The target was RsfS, a bacterial ribosomal silencing factor that keeps the two ribosomal subunits from joining. The site lay across the face of a β-sheet and the helical stretch and loops beside it, a surface mixing aromatic, aliphatic and charged side chains.

Target sequence: MGRPVYNPGRNLPGSARPQRTTARGVGELEPVAYARKAVAVASDKQASDILLLDIRKVGTFADFFVIMTAETQRHMESLSHDLVDVLTTSGASLHHQEGTAAGGWLLLDFGDVIVHLFAPGAREYYQLEGRWSKAKQVVRIQ

Starting nanobody: EVQLVESGGGVVQPGGSLRLSCVASRIPVSRIPMAWYRQTPGNQRDWLATILPDGGISYADSVKGRFTVSRDNAKNTVYLQMNSLRPEDTALYYCRDRLGSYWGQGTLVTVSS

The two are predicted to dock like this:
Amino acid sequence: MGRPVYNPGRNLPGSARPQRTTARGVGELEPVAYARKAVAVASDKQASDILLLDIRKVGTFADFFVIMTAETQRHMESLSHDLVDVLTTSGASLHHQEGTAAGGWLLLDFGDVIVHLFAPGAREYYQLEGRWSKAKQVVRIQ
Amino acid sequence: EVQLVESGGGVVQPGGSLRLSCVASRIPVSRIPMAWYRQTPGNQRDWLATILPDGGISYADSVKGRFTVSRDNAKNTVYLQMNSLRPEDTALYYCRDRLGSYWGQGTLVTVSS
Repeated sequence: MGRPVYNPGRNLPGSARPQRTTARGVGELEPVAYARKAVAVASDKQASDILLLDIRKVGTFADFFVIMTAETQRHMESLSHDLVDVLTTSGASLHHQEGTAAGGWLLLDFGDVIVHLFAPGAREYYQLEGRWSKAKQVVRIQ
Repeated sequence: EVQLVESGGGVVQPGGSLRLSCVASRIPVSRIPMAWYRQTPGNQRDWLATILPDGGISYADSVKGRFTVSRDNAKNTVYLQMNSLRPEDTALYYCRDRLGSYWGQGTLVTVSS
């Protein structure tokens, strides 16, 4: 049951075929498993509005977004540290991060899984899930 | 809806400089995280830099110190100043709303002796 793929990048060459999911099968978790682990860490560390989006049918650069709200800068810093520690210990690689906790938005790029941490004001301002409203919501924890 | 147009690419010798422009429409570049990426044939797009609404900037290690992002809100434009260019910087360069799914068509940078 594939969803029709719309592609907002109308100027991109056709047939962009990402092979990012031909990942290692041996000793490495699937991208969805890393995404679910990030949800578990976020829930255990009391993040709010946790959302796992499957973007495989609507994006070309990653498989999943994990989105969460951290109430304070210190909470976001602690959450990001714990997320990096747990996921990398589980075999994921952190490619880079963008933004800062002080700025209210922090992105952790694990390749096929992208984690977004927002301060409450930034979460409301950016409305990231609305920008990806056609993505499948796999998990939602208020 | 949102349209992003990159320009400023071209051919340059190693050690040279180029300045790329990304003109946005329908959404202010001052209100969203804007990012630069590049792509070589057969490879995934590599993130290079992001500029936040508050002016905070992050760079990939591979370009830190050589590339600089800036923004002109009046022209709704984001820039990528590329200095000390190397052959491995040859790629198609894209700007992007970091939170959206839209990509521009890109501008080609070729660094060759």

All structures and binding outcomes here were computed, and none was measured. Residues are numbered sequentially along each chain, without an antibody numbering scheme. Every replacement was made in the nanobody, and each mutant was built on and compared with the best design so far, called the reference.

After Arg98 to Lys and Gly100 to Asn, both in CDR3, the nanobody was predicted to hold the target far more loosely than the starting design did. Arg98 had formed a salt bridge with target Glu98 and lain against target Trp105 and Leu107, while Gly100 only grazed target Trp132. The mutant could not be placed reliably, so keeping the positive charge was not enough in this pairing.

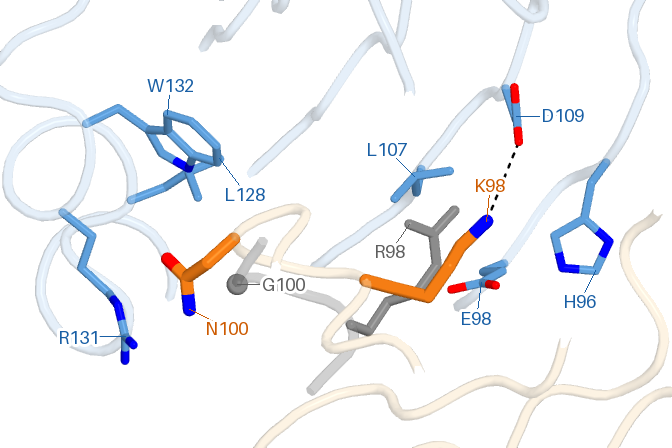
Arg98 to Lys and Gly100 to Asn near target Glu98, Leu107 and Trp132, with old side chains gray, new ones orange and target residues blue. The close-ups each come from a single predicted structure, whose polar contacts are dashed; the text goes by what most predictions agree on, which may be fewer bonds.

Arg98 to Gln with Gly100 to Asp was expected to improve binding. The nanobody shifted, and Gln98 kept only light contact with the sheet. Asp100, however, lay against target Arg131 and Trp132, forming a salt bridge with the first and a hydrogen bond with the second, while binder Asp97 gave up its own bridge to Arg131. Binder Arg96 left target Phe61 to pair with target Asp109, and the backbone of binder Leu99 bonded to target His116. These new polar links plausibly outweighed the losses, and the pair became part of the reference.

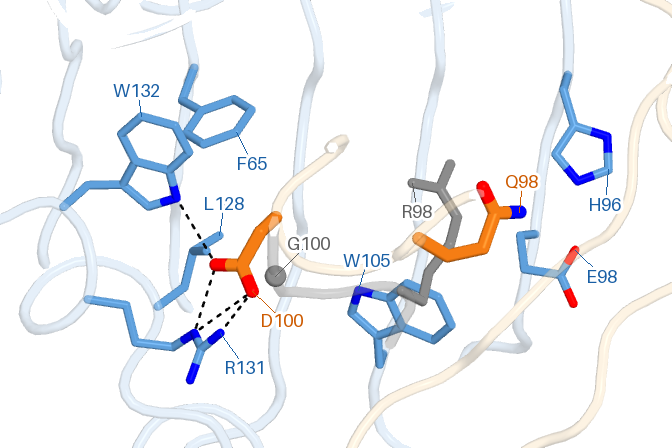
Arg98 to Gln and Gly100 to Asp, with target Glu98, Trp105, Arg131 and Trp132.

Pro33 to Trp in CDR1, together with Ser101 to Ile in CDR3, greatly weakened predicted binding. Pro33 had rested on target Trp105 and Tyr126, and Ser101 on target Phe61 and Phe65. Both replacements added bulk against aromatic rings, so crowding was possible, but there was no dependable model to show it.

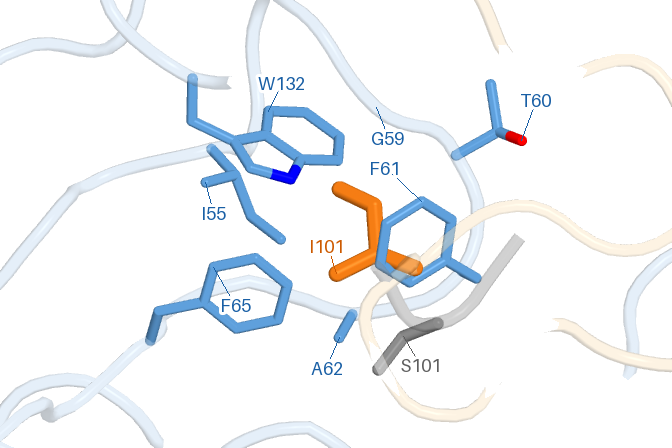
Ser101 to Ile near target Phe61, Phe65 and Trp132, with the mutant laid onto the earlier pose.

With Arg96 to Tyr, the modelled hold on the target was much looser than the reference's, and no clear binding mode emerged. Tyrosine has no positive charge to offer target Asp109, so the loss of that CDR3 salt bridge was a likely cause.

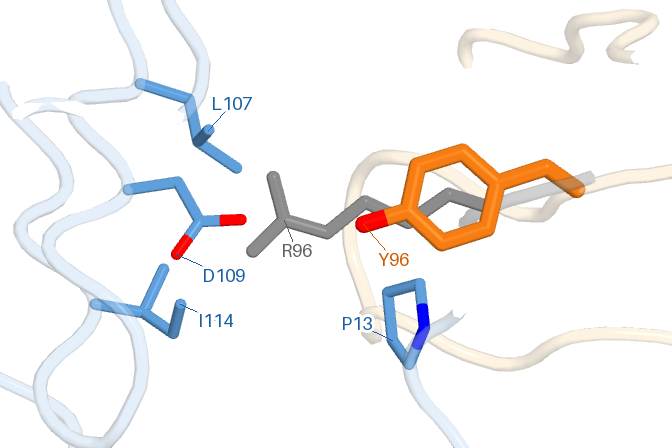
Arg96 to Tyr, with target Leu107, Asp109 and Ile114.

Asp100 to Leu and Tyr102 to Leu were together expected to weaken binding severely. Leucine could supply neither Asp100's salt bridge to target Arg131 nor its hydrogen bond to target Trp132, and it lacked the ring that Tyr102 had set against target Phe61 and Trp132. With the complex poorly defined, the two losses could not be separated.

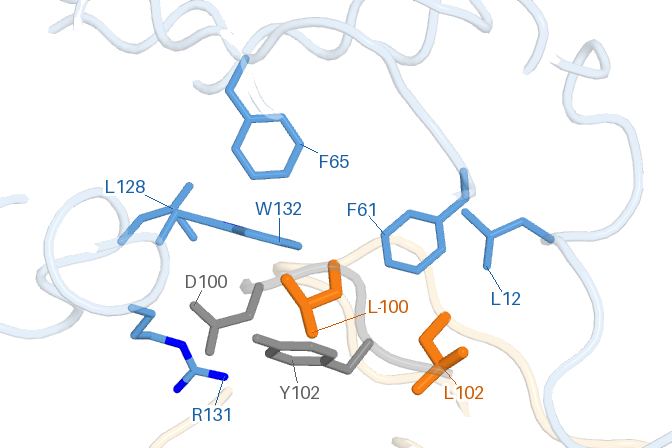
Asp100 to Leu and Tyr102 to Leu, with target Phe61, Arg131 and Trp132.

Ile32 to Leu in CDR1, with Ser101 to Gly, strengthened computed binding. Ile32 had made no consistent contact, and Leu32 just reached target Arg131. Ser101 had lain against target Phe61 and Phe65, whereas glycine only brushed Phe61. The contacts hardly explained the gain, though glycine may have let CDR3 bend more comfortably. Both replacements were carried forward.

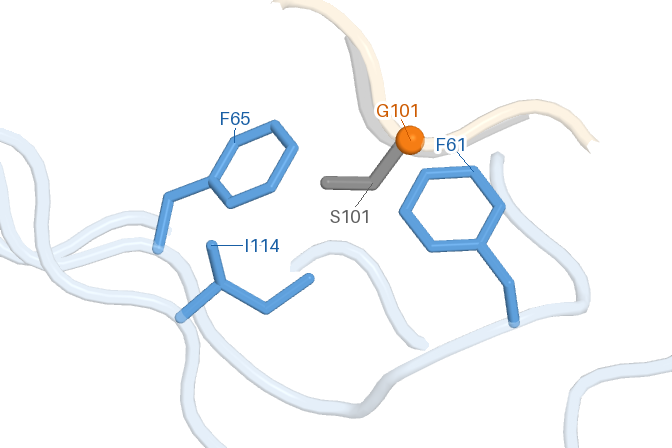
Ser101 to Gly beside target Phe61 and Phe65.

After Arg31 to Tyr and Asp100 to Ile, the nanobody was predicted to bind far more loosely than this new reference. Arg31 in CDR1 had leaned on target Tyr125, and isoleucine at 100 removed the carboxylate that engaged target Arg131 and Trp132. The model settled on no arrangement that could apportion the effect.

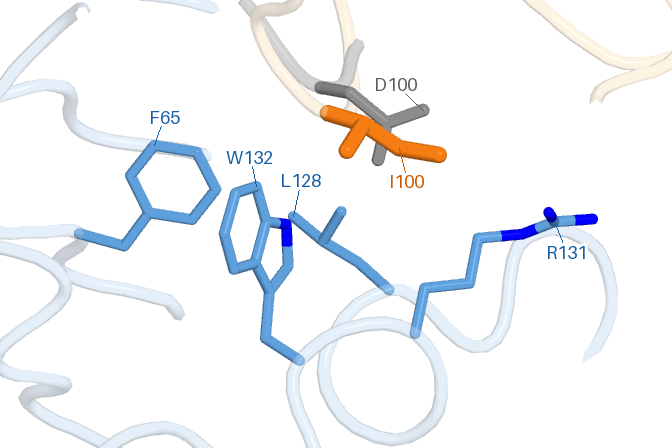
Asp100 to Ile near target Leu128, Arg131 and Trp132.

Arg31 to Phe with Arg96 to Trp was expected to weaken binding sharply, and the placement was again uncertain. Phenylalanine might have suited Arg31's neighbour, target Tyr125, but tryptophan could not reproduce Arg96's charge pairing with target Asp109. That echoed the tyrosine at 96, although Phe31 may also have contributed.

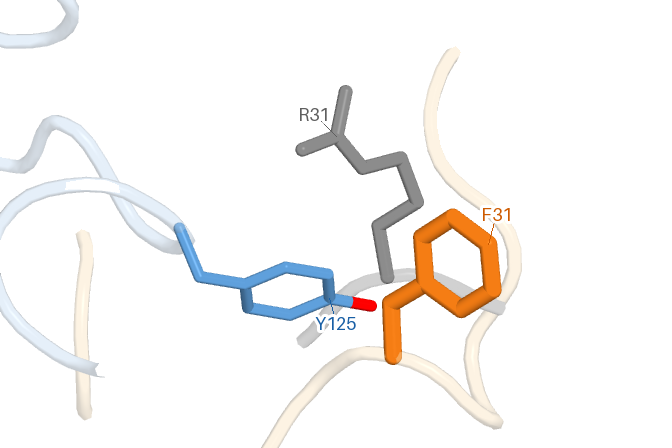
Arg31 to Phe beside target Tyr125.

Ser58 to Thr in CDR2 and Leu99 to Gly in CDR3 greatly weakened modelled binding, leaving no credible complex. Ser58 had only skimmed target Glu98. Leu99 had sat among target Phe118, Tyr126 and Leu128, with its backbone bonded to target His116, and glycine had no side chain to cover that hydrophobic patch.

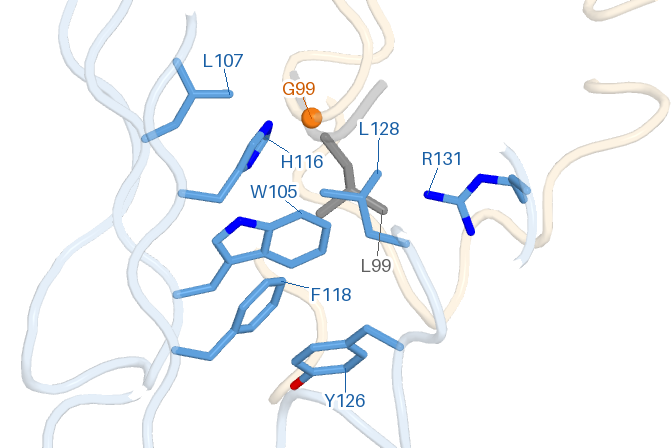
Leu99 to Gly, with target His116, Phe118, Tyr126 and Leu128.

After Arg96 to Ser, the predicted grip was far looser than the reference's. Serine touched target Phe61 in place of the bridge to target Asp109, and the nanobody moved so that its framework Arg45 took over that aspartate. Binder Pro33 came off target Tyr126, Tyr102 left target Phe61, and Gln98 lost its hydrogen bond to target Glu98. Since small and large neutral residues both fared poorly, Arg96's charge and reach probably helped set the orientation.

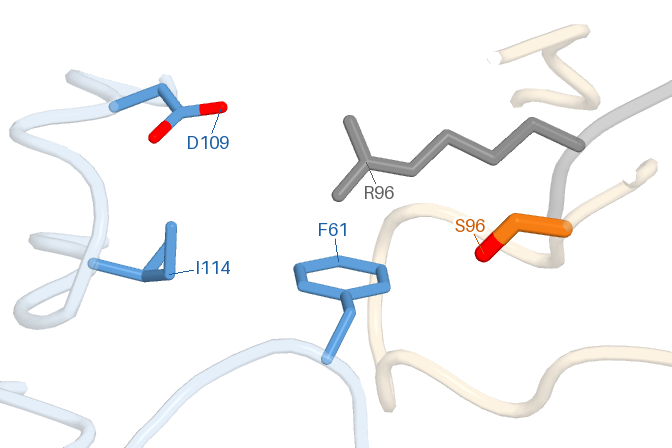
Arg96 to Ser, with target Phe61, Asp109 and Ile114.

Tyr102 to Pro was expected to weaken binding drastically, and gave no trustworthy model. Proline removed the aromatic contact with target Phe61 and Trp132 and also constrained the backbone at the end of CDR3, either of which could have mattered.

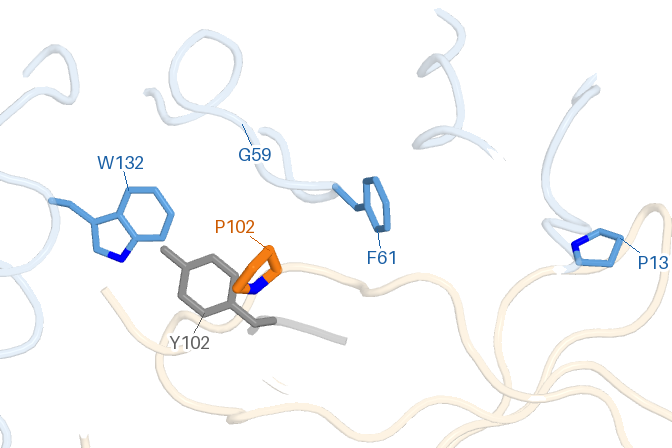
Tyr102 to Pro, with target Phe61 and Trp132.

Gln98 to Lys greatly weakened predicted binding. Lysine turned glutamine's hydrogen bond with target Glu98 into a salt bridge, but the nanobody shifted, its Thr50 lost hold of the same glutamate, and its framework Trp47 left target His96. The new ion pair apparently came at the cost of more useful contacts around it.

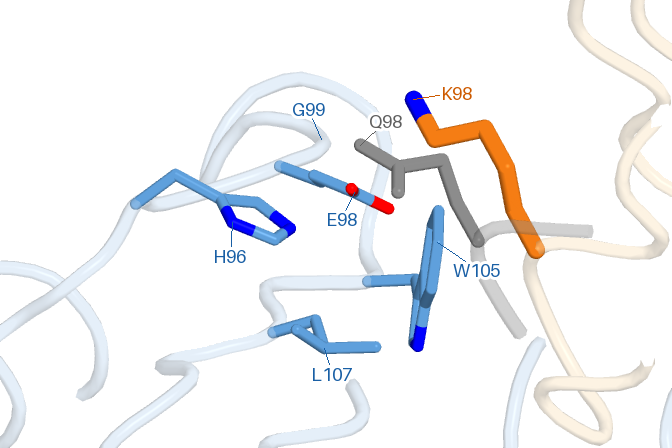
Gln98 to Lys, with target His96, Glu98 and Trp105.

With Gln98 to Tyr and Leu99 to Val, the nanobody was computed to bind much more loosely than the reference. A bulky ring replaced the amide bonded to target Glu98, and the shorter, branched valine may not have reached target Phe118, Tyr126 and Leu128 as leucine had. The geometry was too uncertain to confirm either idea.

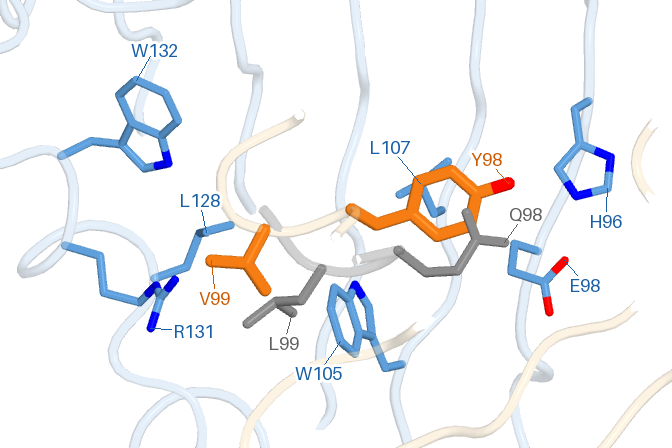
Gln98 to Tyr and Leu99 to Val, with target Glu98, Trp105 and Leu128.

Thr50 to Ala in CDR2 was expected to weaken binding substantially. Threonine had both touched and hydrogen-bonded to target Glu98, while alanine made no lasting contact. As the nanobody moved, its Tyr37 picked up the glutamate and its Arg96 bonded to target His96. Meanwhile binder Trp47 left that histidine, Leu99 lost its backbone bond to target His116, and Asp100 no longer lay against target Arg131. One small polar side chain thus seemed to keep much of the interface in register.

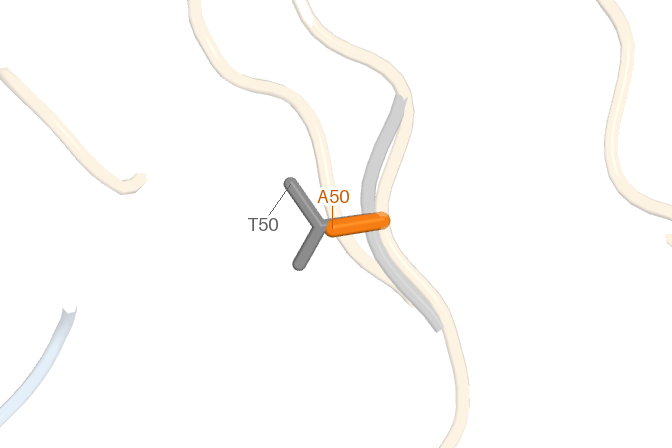
Thr50 to Ala, with the old nanobody laid onto the new pose and no target residue near enough to draw.

Gly56 to Arg in CDR2, with Asp100 to Gly, severely weakened computed binding and left the complex unresolved. Gly56 had had no regular partner on the target, whereas Asp100 had been anchored to target Arg131 and Trp132. Losing the aspartate was the simpler explanation, though the arginine was not tested alone.

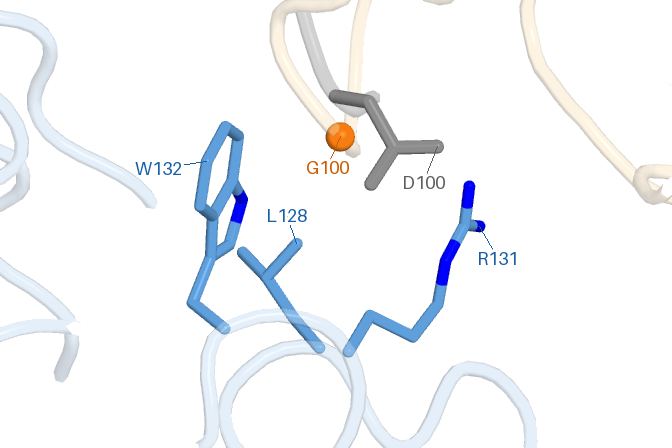
Asp100 to Gly near target Leu128, Arg131 and Trp132.

After Ser58 to Thr on its own, the nanobody was predicted to hold the target more tightly than the reference did, and the replacement was kept. Both residues made only glancing contact with target Glu98, so the contacts gave no reason for the gain. The result did point to Leu99 to Gly as the damaging half of the earlier pair.

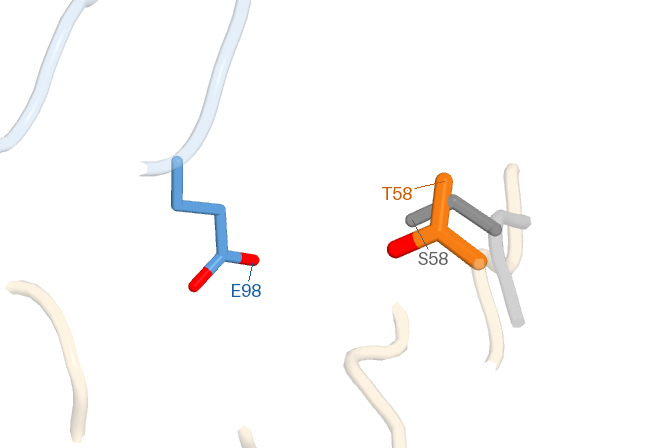
Ser58 to Thr beside target Glu98.

Gly101 to Met was expected to weaken binding greatly. Where glycine had just brushed target Phe61, methionine reached target Ile55, Val58, Phe65 and Trp132, but the nanobody shifted. New contacts appeared, including a restored bridge from binder Asp97 to target Arg131. Yet binder Arg96 lost target Asp109, Leu99 lost its bond to target His116, and Asp100 lost its bond to target Trp132. The added hydrophobic contact seemed a poor trade for those polar anchors.

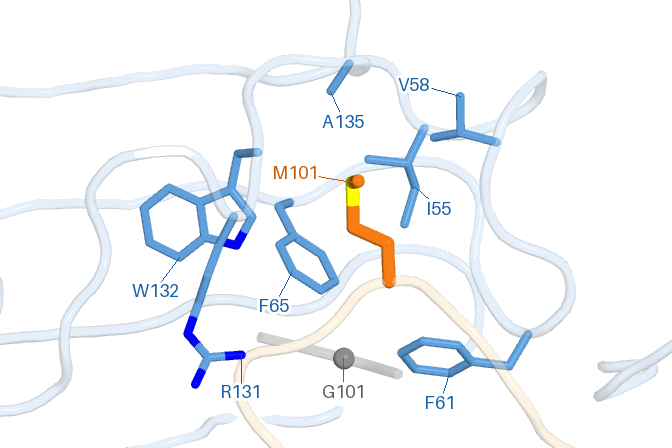
Gly101 to Met among target Ile55, Val58, Phe65 and Trp132, with the old nanobody laid onto the new pose.

Asp100 to Phe with Tyr102 to His greatly weakened predicted binding, with no convincing placement. Phenylalanine could not replace the aspartate's polar bonds to target Arg131 and Trp132, and histidine offered target Phe61 and Trp132 a smaller, more polar ring than tyrosine had.

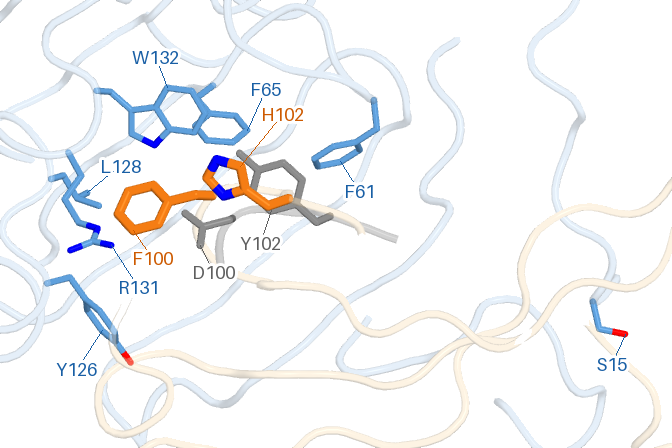
Asp100 to Phe and Tyr102 to His, with target Phe61, Arg131 and Trp132.

The best design overall carried Ile32 to Leu, Ser58 to Thr, Arg98 to Gln, Gly100 to Asp and Ser101 to Gly. It was predicted to bind far better than the start, with a confidently modelled interface.

Final nanobody: EVQLVESGGGVVQPGGSLRLSCVASRIPVSRLPMAWYRQTPGNQRDWLATILPDGGITYADSVKGRFTVSRDNAKNTVYLQMNSLRPEDTALYYCRDQLDGYWGQGTLVTVSS

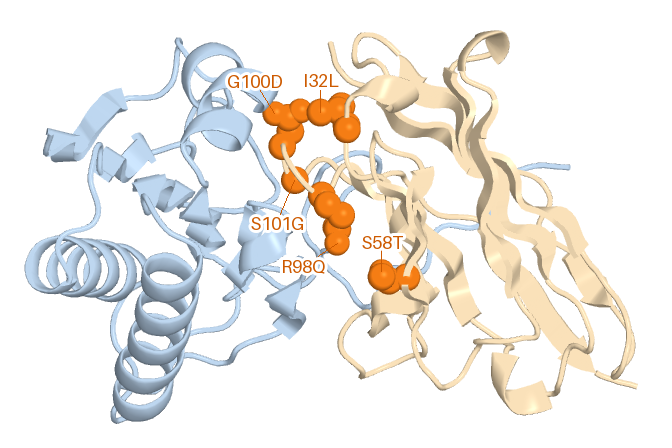
The final complex, with the target pale blue, the nanobody pale orange and side chains that differ from the start as orange spheres.

The predictions favored a CDR3 tied down by complementary charges, with Arg96 facing target Asp109 and Asp100 facing target Arg131 and Trp132, although the aspartate was only ever changed alongside another residue. Between them, they favored leucine at 99 for the patch of target Phe118, Tyr126 and Leu128, with its backbone bonded to target His116. Target Glu98 was best met by neutral hydrogen-bonding side chains, the binder's Thr50 and Gln98, while target Phe61 and Trp132 suited a tyrosine ring at binder position 102.

Around this core, binder Pro33, Leu52 and Pro53 covered target Trp105 and Tyr126, and framework Trp47 met target His96, though none was tested alone. Threonine at 58 helped for reasons the contacts did not reveal. The predictions argued against neutral residues at 96 or 100, lysine at 98, loss of the side chain at 99 or the hydroxyl at 50, proline at 102 and bulk at 101. An extra salt bridge or hydrophobic contact was not favored when it displaced the existing polar anchors.